The target is an Mov34/MPN/PAD-1 family protein from Hyphomicrobiales.

Target sequence: MLLLLPSEIAQRFRRHLVEAGADEIGGILMGEQLSLGKFRIVDFSVDAGRRERDRFLRDMDHHAHTLRRFFERTGGDYERFNYLGEWHSHPRFSVAPSSTDLCSMQAMVDGDEGIAFAALLILKLRRRDRLQASATLFTTGQHPGTIPFLQEADCDRPT

Starting minibinder: MKKKFSLFKKIIAFLQFLNYSSPSKEELEEYIKILEENKDELPEDLVDVIIDAIKKRLKKRKKK

Folding the sequences together gives this model.
Amino acid sequence: MLLLLPSEIAQRFRRHLVEAGADEIGGILMGEQLSLGKFRIVDFSVDAGRRERDRFLRDMDHHAHTLRRFFERTGGDYERFNYLGEWHSHPRFSVAPSSTDLCSMQAMVDGDEGIAFAALLILKLRRRDRLQASATLFTTGQHPGTIPFLQEADCDRPT
Amino acid sequence: MKKKFSLFKKIIAFLQFLNYSSPSKEELEEYIKILEENKDELPEDLVDVIIDAIKKRLKKRKKK
């Protein structure tokens, strides 16, 4: 799998990360399949909560609303436009997934609900608002794997 | 609380399943029924938009 981050989506991430400061934020990722195994991130939701069950549950309506709007905007074309996974920030740590991140994402794809795969995108805002990221693919019954992540060129990059 | 989170995950799994499978017209009609029976456990508008997406797919199959 390959993930592409468009510059306009990266700018939206930067604005949220600047606003959040040292606080961890996260949400769900939605994408467009460009070709087999190649996905562009085209939308995401934002939750000021942690990965903890209670916080995610309080914001469930927000994530569901974002997903609804995504399907309305993309004409319900779920073969092309669909859920990709989750994201969160590590404002004070490296972008490597923690053992907790790895275990929780693996439990999700190994769970009884039948989710076959999900990506985890971890973001950090560096100086001059540059994004640093890691991307990991979780697949049912397989070990997690680092996946290629490419940021599109940002000609309008603020300084 | 766990039921809402589990149902949300089941909806994600279902969307993945629709993406990689080719369900029959009869299977899609059955999935609509199942979604309607479970919509009280998720925001009603999300389930409705997924049902609408499936109905759009059924119309495309009639065209073929």
């Amino acid at each position: 799998m390959l993930l592409l981050l468009p510059s306009e989506i990266a700018q939206r991430f930067r604005r949220h990360l600047v606003e959040a400061g040292a606080d961890e934020i996260g949400g769900i990722l939605m994408g467009e399949q460009l070709s087999l195994g190649k996905f562009r991130i085209v939308d995401f939701s934002v939750d000021a909560g942690r990965r903890e069950r209670d916080r995610f549950l309080r914001d469930m309506d927000h994530h569901a609303h974002t997903l609804r709007r995504f399907f309305e905007r993309t004409g319900g074309d779920y073969e092309r436009f669909n859920y990709l996974g989750e994201w969160h920030s590590h404002p004070r740590f490296s972008v490597a997934p923690s053992s907790t991140d790895l275990c929780s994402m693996q439990a999700m794809v190994d769970g009884d609900e039948g989710i076959a795969f999900a990506a985890l995108l971890i973001l950090k805002l560096r100086r001059r608002d540059r994004l640093q990221a890691s991307a990991t693919l979780f697949t049912t019954g397989q070990h997690p794997g680092t996946i290629p992540f490419l940021q599109e060129a940002d000609c309008d990059r603020p300084t | 609380m766990k039921k809402k989170f589990s149902l949300f995950k089941k909806i994600i799994a279902f969307l993945q399943f629709l993406n990689y499978s080719s369900p029959s017209k009869e299977e899609l009609e059955e999935y609509i029924k199942i979604l309607e029976e479970n919509k009280d456990e998720l925001p009603e508008d999300l389930v409705d938009v997924i049902i609408d997406a499936i109905k759009k797919r059924l119309k495309k199959r009639k065209k073929k």

All structures and binding outcomes here are computed predictions, not laboratory measurements.

Problem: What's the predicted binding outcome of K4->L, S6->E, F8->Y and L18->F in the starting binder?

Solution: A large reduction. No reliable binding mode emerges. In the first helix, S6 originally hydrogen-bonds to target E113, while F8 and L18 rest on target M60/A64 and Y78. E6 might repel E113, but four mutations share the blame.

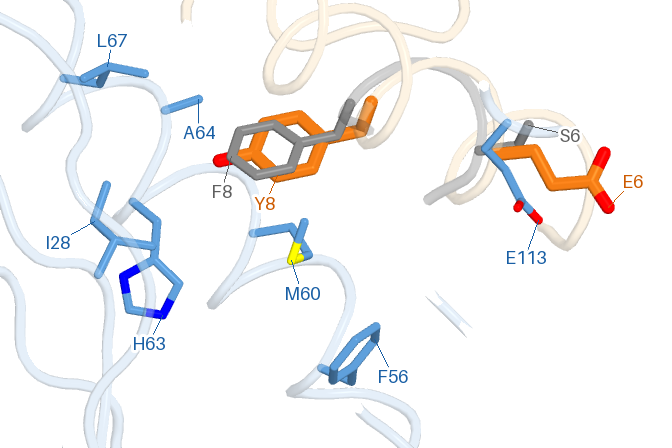
F8->Y and S6->E near target M60, A64 and E113, with old side chains gray, new ones orange and target residues blue. Each close-up shows one of several predicted models, with close polar atoms joined by dashes; some don't hold up in repeat predictions, and the text doesn't count them.

Problem: Should M1->Y with S6->K be considered a predicted downgrade from the baseline, the best design so far?

Solution: No, essentially a lateral move. Position 1 leaves target L57, and K6 touches target E113 without the serine's hydrogen bond. Neither lost interaction seems essential.

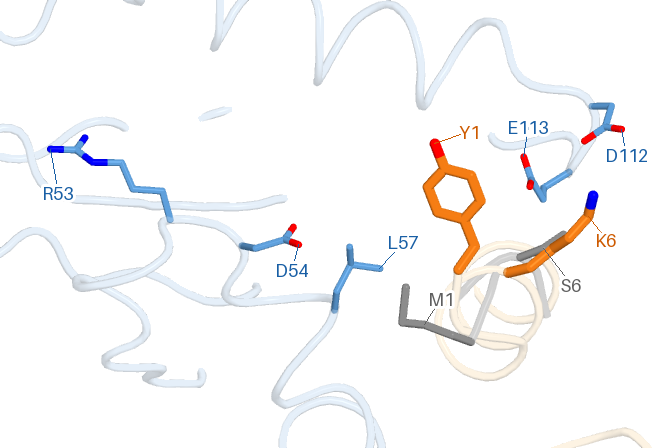
S6->K and M1->Y with target L57, D112 and E113.

Problem: Do S6->Q and F8->Y give better predicted affinity than the baseline has?

Solution: No, about equal affinity. Q6 only grazes target E113. Y8 keeps target A64 and trades M60 for H63 and L67, suggesting room for a slightly different aromatic ring.

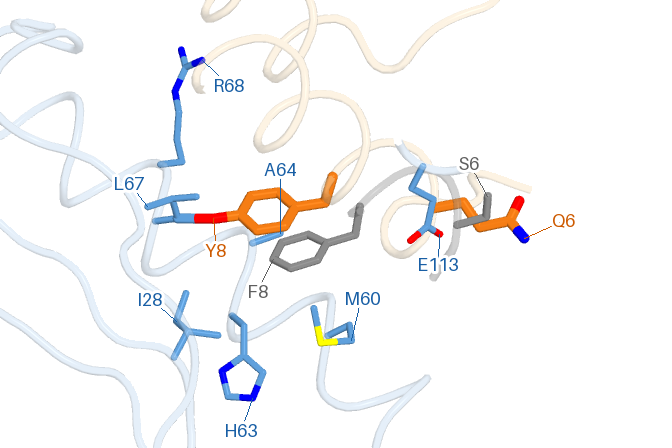
F8->Y and S6->Q with target H63, A64, L67 and E113.

Problem: Could you check whether the F5->Y, L18->V version is predicted to bind better than the baseline?

Solution: No, it's a poorer binder, with no dependable placement. A hydroxyl may sit badly against target F56 and M60, where F5 lies, or valine may be too short for target Y78.

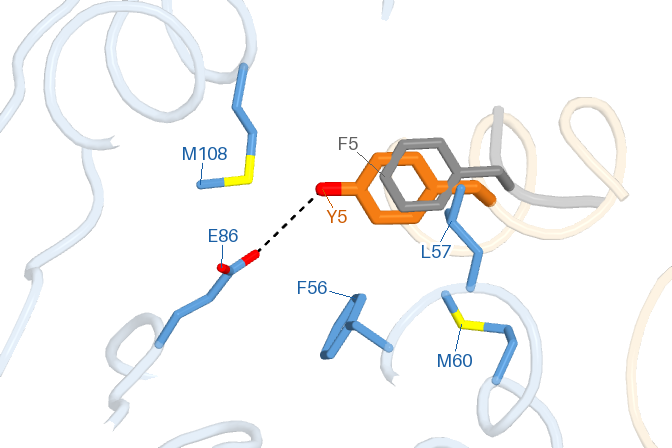
F5->Y with target F56, L57 and M60.

Problem: Briefly, what is the predicted binding consequence of N19->Q with L46->F?

Solution: Large improvement. N19 touches only target E79; the longer Q19 also reaches Y78 and hydrogen-bonds to N82 and the E79 backbone. In the third helix, F46 keeps leucine's contacts with target A64, L67 and R68. Binder Y20 gains a hydrogen bond to target Q33. The new bonds plausibly help, though neither mutation is tested alone. Both enter the baseline.

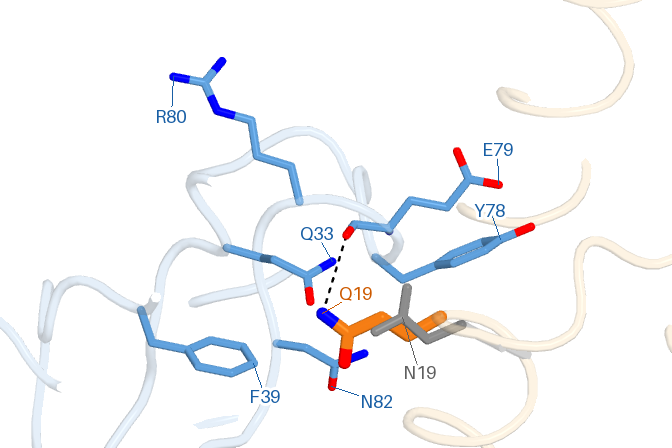
N19->Q with target Y78, E79 and N82.

Problem: What's the predicted binding outcome of L15->S and L18->H?

Solution: A large reduction, with no trustworthy complex. The leucines cover target F71 and Y78, and polar replacements probably serve those rings poorly.

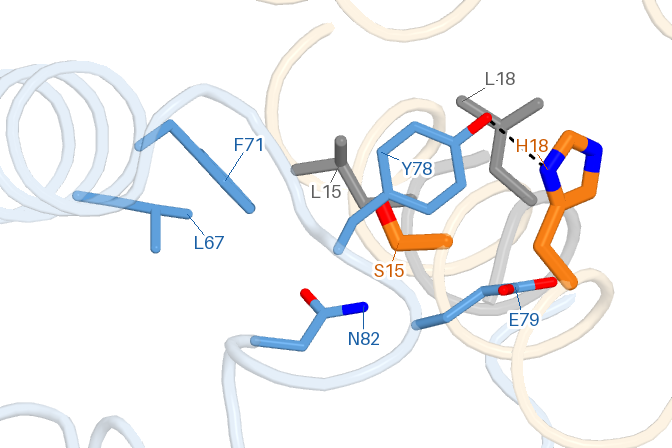
L15->S and L18->H with target F71, Y78 and N82.

Problem: We would like to know whether K9->L with L28->I is a predicted downgrade.

Solution: Yes, a downgrade. L9 keeps lysine's contacts with target M108, E113 and I115, but offers the acidic E113 no polar partner, which may matter. Position 28, in the second helix, loses a faint touch on target Y78.

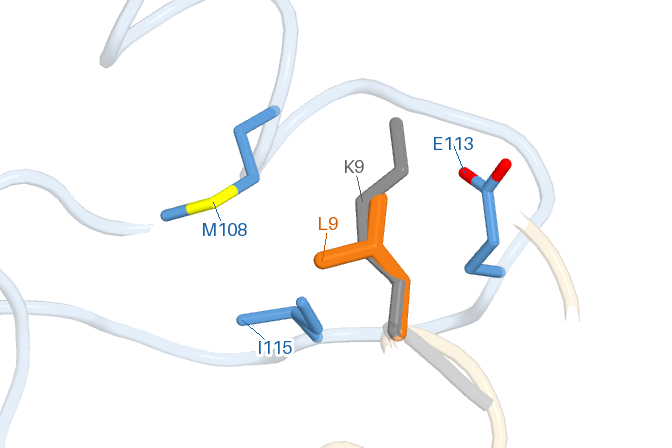
K9->L with target M108, E113 and I115.

Problem: Do Q16->L and L18->V give better predicted affinity?

Solution: No, far poorer affinity, and no convincing placement. Q16 hydrogen-bonds to the backbone of target A116 and F117, which a leucine side chain cannot do. V18, beside target Y78, also appears in an earlier loss and may contribute.

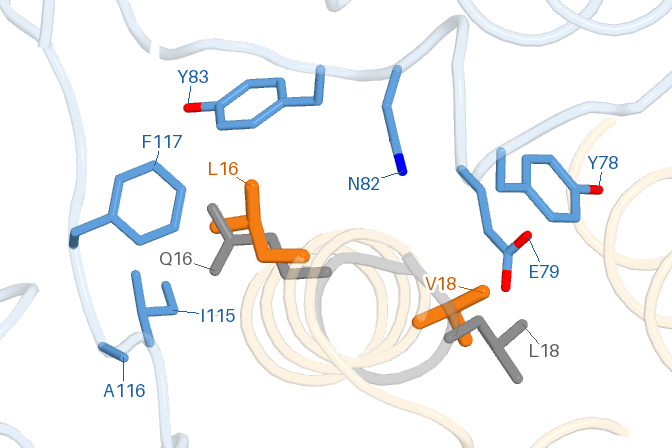
Q16->L and L18->V with target Y78, A116 and F117.

Problem: I would be grateful for your help: is the L28->W, F46->M version a better binder in the model?

Solution: No, it's a poorer binder. W28 still only brushes target Y78. M46 keeps target L67 and R68 but loses A64, perhaps filling this site less well than a rigid ring.

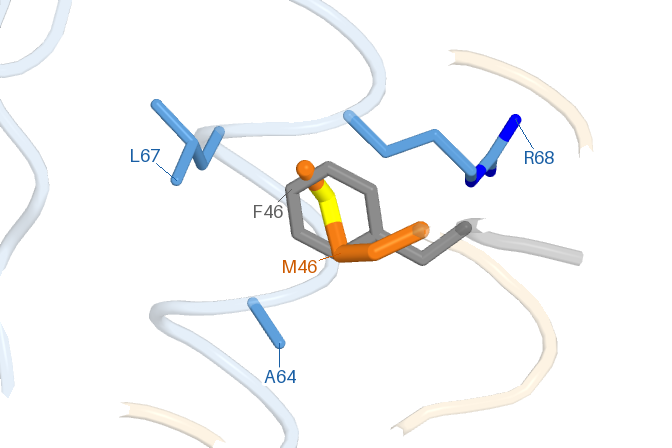
F46->M with target A64, L67 and R68.

Problem: Briefly describe the predicted consequence of I12->V, Q19->Y, V49->N and K56->A.

Solution: Steep decline. The binder finds no reliable position. The mutations shorten I12 against target Y83 and I115, replace the amide bonding to target E79 and N82, and make V49 polar beside target R68 and E72. Any could be responsible; K56 has little contact to lose.

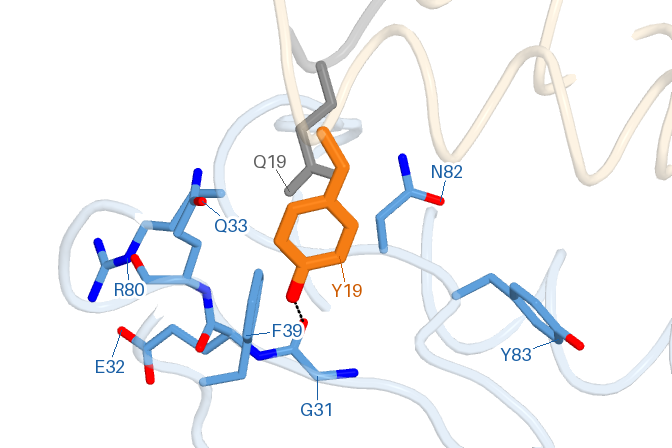
Q19->Y with target Q33, F39 and N82.

Problem: What's the predicted binding outcome of M1->S and S6->R?

Solution: An improvement. Position 1 has no stable contact either way. R6 replaces a hydrogen bond to target E113 with salt bridges to both D112 and E113. Since lysine brought no gain earlier, arginine's broad charged tip may matter more than charge alone. Both mutations join the baseline.

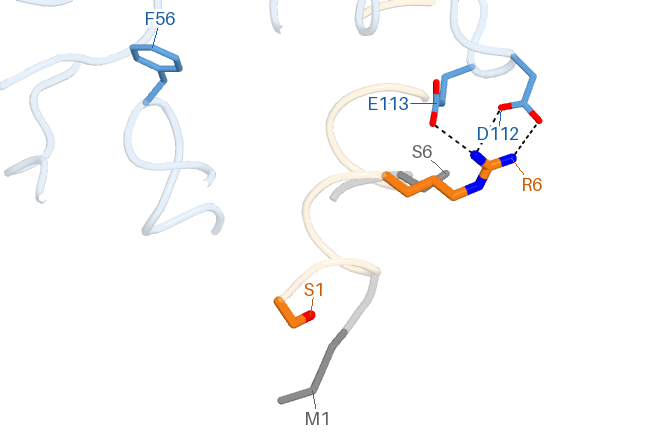
S6->R and M1->S with target D112 and E113.

Problem: Should K9->H, K10->Q, L18->I and I54->L be considered a predicted downgrade?

Solution: No, an upgrade. H9 keeps target M108, E113 and I115, though the salt bridge goes. Q10 stays on target E113, I18 stays on Y78, and L54 remains marginal. Binder L15, Y20 and P43 pick up target Y78, L36 and D61 respectively, while other contacts lapse. The contacts offer no clear explanation. All four mutations carry forward.

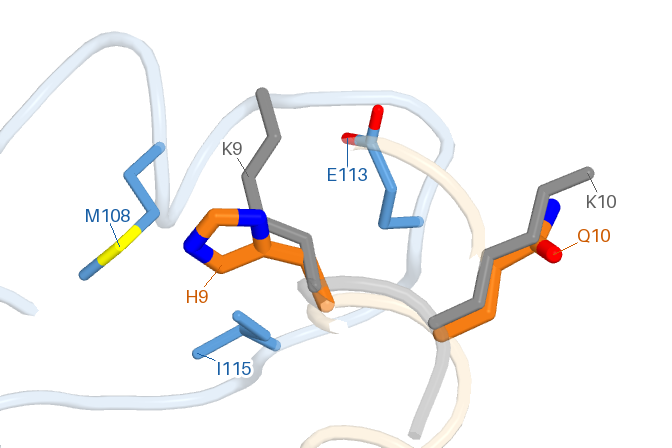
K9->H and K10->Q with target M108, E113 and I115.

Problem: Do F8->W and D48->E give better predicted affinity?

Solution: No, far poorer affinity. W8 gives up target L67 but adds I28, H63 and Y83, and E48 gains a salt bridge to target R68. However, binder K4, Y20 and P43 lose contacts, so the larger ring may disturb the overall fit.

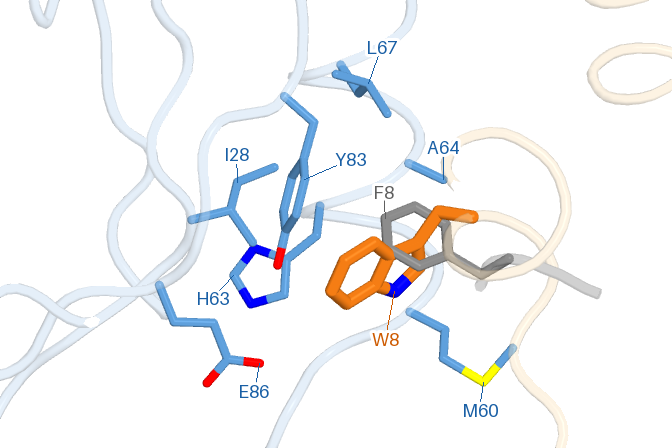
F8->W with target I28, M60, H63 and Y83.

Problem: Could you check whether the F5->L, V49->I version is a better binder in the model?

Solution: No, it's a much poorer binder. L5 loses phenylalanine's hold on target F56, L57 and M60. I49 trades target E72 for L67, F71 and Y78, possibly crowding binder F46, which leaves target L67.

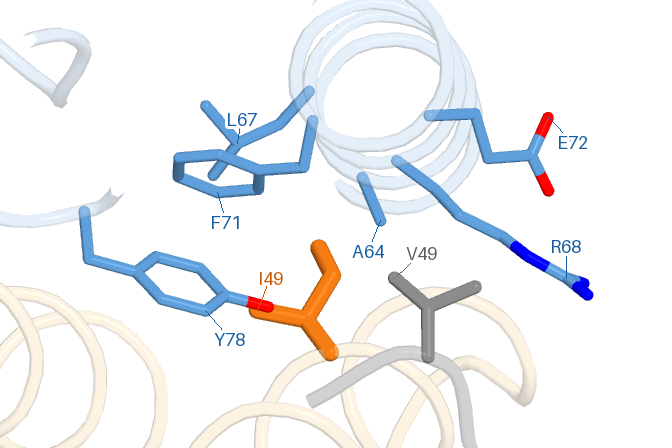
V49->I with target L67, R68, F71 and Y78.

Problem: Briefly, what is the predicted consequence of F5->L with R57->A?

Solution: Steep decline. L5 keeps target L57 and M60 but again misses F56. A57 forfeits arginine's salt bridge to target E79 and hydrogen bond to the G76 backbone. Either loss could be costly.

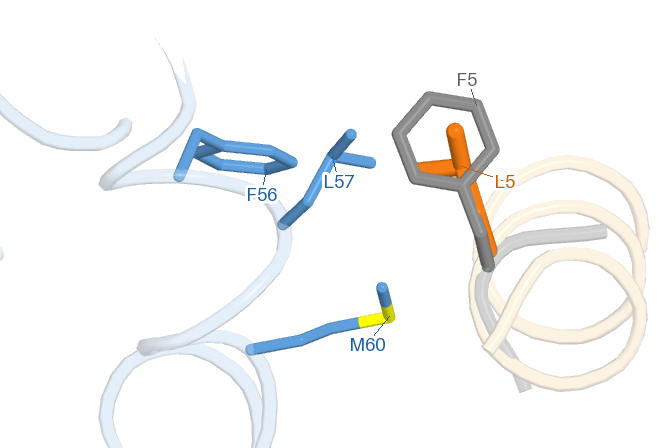
F5->L with target F56, L57 and M60.

Problem: What's the predicted binding outcome of F8->W and Y20->R?

Solution: A large reduction. W8 again adds target I28 and Y83, while binder F5 and P43 lose contacts. R20 merely skims target A116, abandoning tyrosine's hydrogen bond to Q33 and its contacts with L36 and F117. Tryptophan remains suspect, but is never tested alone.

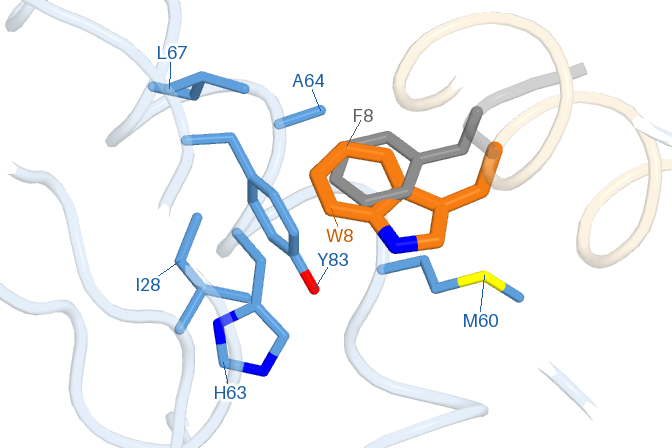
F8->W with target I28, M60, L67 and Y83.

Problem: Is the F8->L, A13->I, D45->I, F46->V variant a predicted downgrade?

Solution: Yes, a large downgrade, and the binder shifts position. L8 slips off target L67, I13 adds target E113, and I45 cannot keep the salt bridge to target R68. V46 loses all of phenylalanine's contacts, suggesting that this site needs bulk.

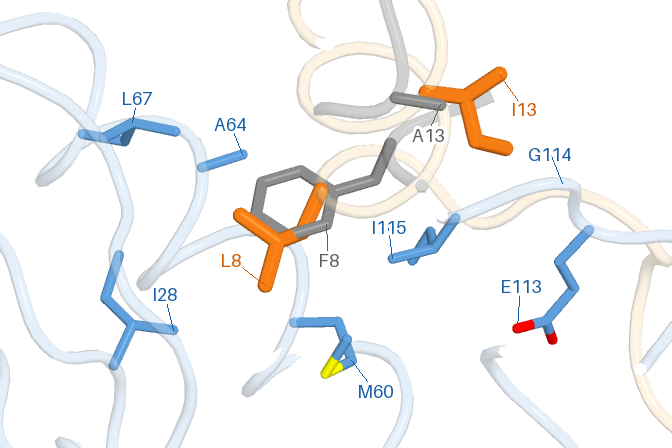
F8->L and A13->I with target M60, L67, G114 and I115.

Problem: Do F5->Y, L15->F, D45->S and I50->L give better predicted affinity?

Solution: No, far poorer affinity. Y5 loses target L57, S45 loses the salt bridge to target R68, and L50 drops a faint contact with target Y78. F15 keeps leucine's partners, so the damage may lie elsewhere or in a subtler misfit.

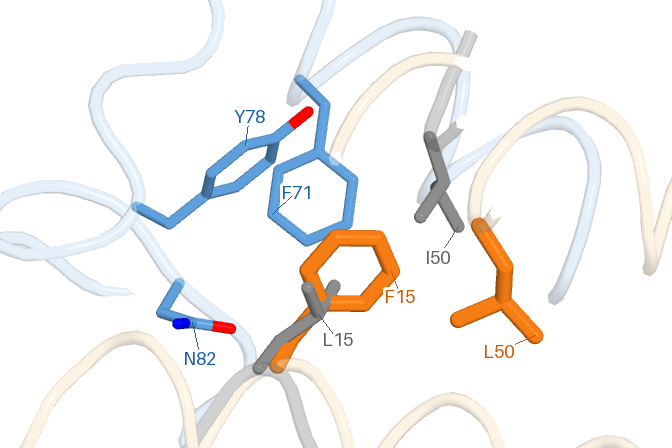
L15->F and I50->L with target F71, Y78 and N82.

Problem: Is the L15->F, D45->Q version predicted to be a better binder than the baseline?

Solution: No, it's a much poorer binder. F15 again keeps target F71, Y78 and N82, while neutral Q45 cannot form a salt bridge to target R68. Both designs with this ring also lack that bridge, so the two explanations stay entangled.

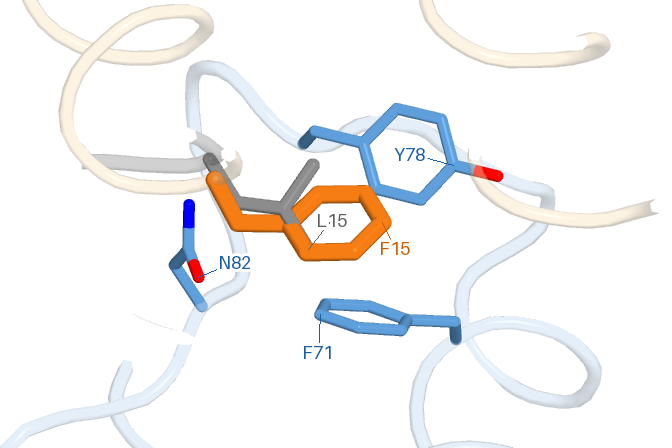
L15->F with target F71, Y78 and N82.

The best design carries M1->S, S6->R, K9->H, K10->Q, L18->I, N19->Q, L46->F and I54->L, and is predicted to bind far better than the start.

Final sequence: SKKKFRLFHQIIAFLQFIQYSSPSKEELEEYIKILEENKDELPEDFVDVIIDALKKRLKKRKKK

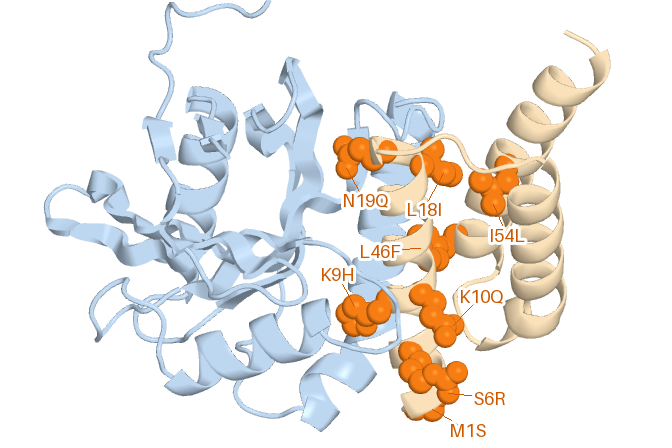
The final complex, with the target pale blue, the binder pale orange and mutated side chains as orange spheres.

The predictions favor a hydrophobic face of well-matched size. That means binder F5 on target F56, L57 and M60; F8 and F46 around target A64 and L67; I12 on target Y83 and I115; L15 and I18 at target Y78; and V49 by target R68 and E72.

Polar anchors complete the interface: binder Q16 to the backbone of target A116 and F117, Q19 to target E79, Y20 to target Q33, D45 to target R68, and R57 to target E79. Polar residues at binder positions 6, 9 and 10 suit the region around target E113, although the R6 salt bridges do not persist in the final model.

The predictions discourage removing these anchors, shrinking F5 or F46, putting tryptophan at position 8, or making positions 15 and 18 polar. Every design combines mutations, so these preferences are inferences, and extra contacts alone do not ensure better predicted binding.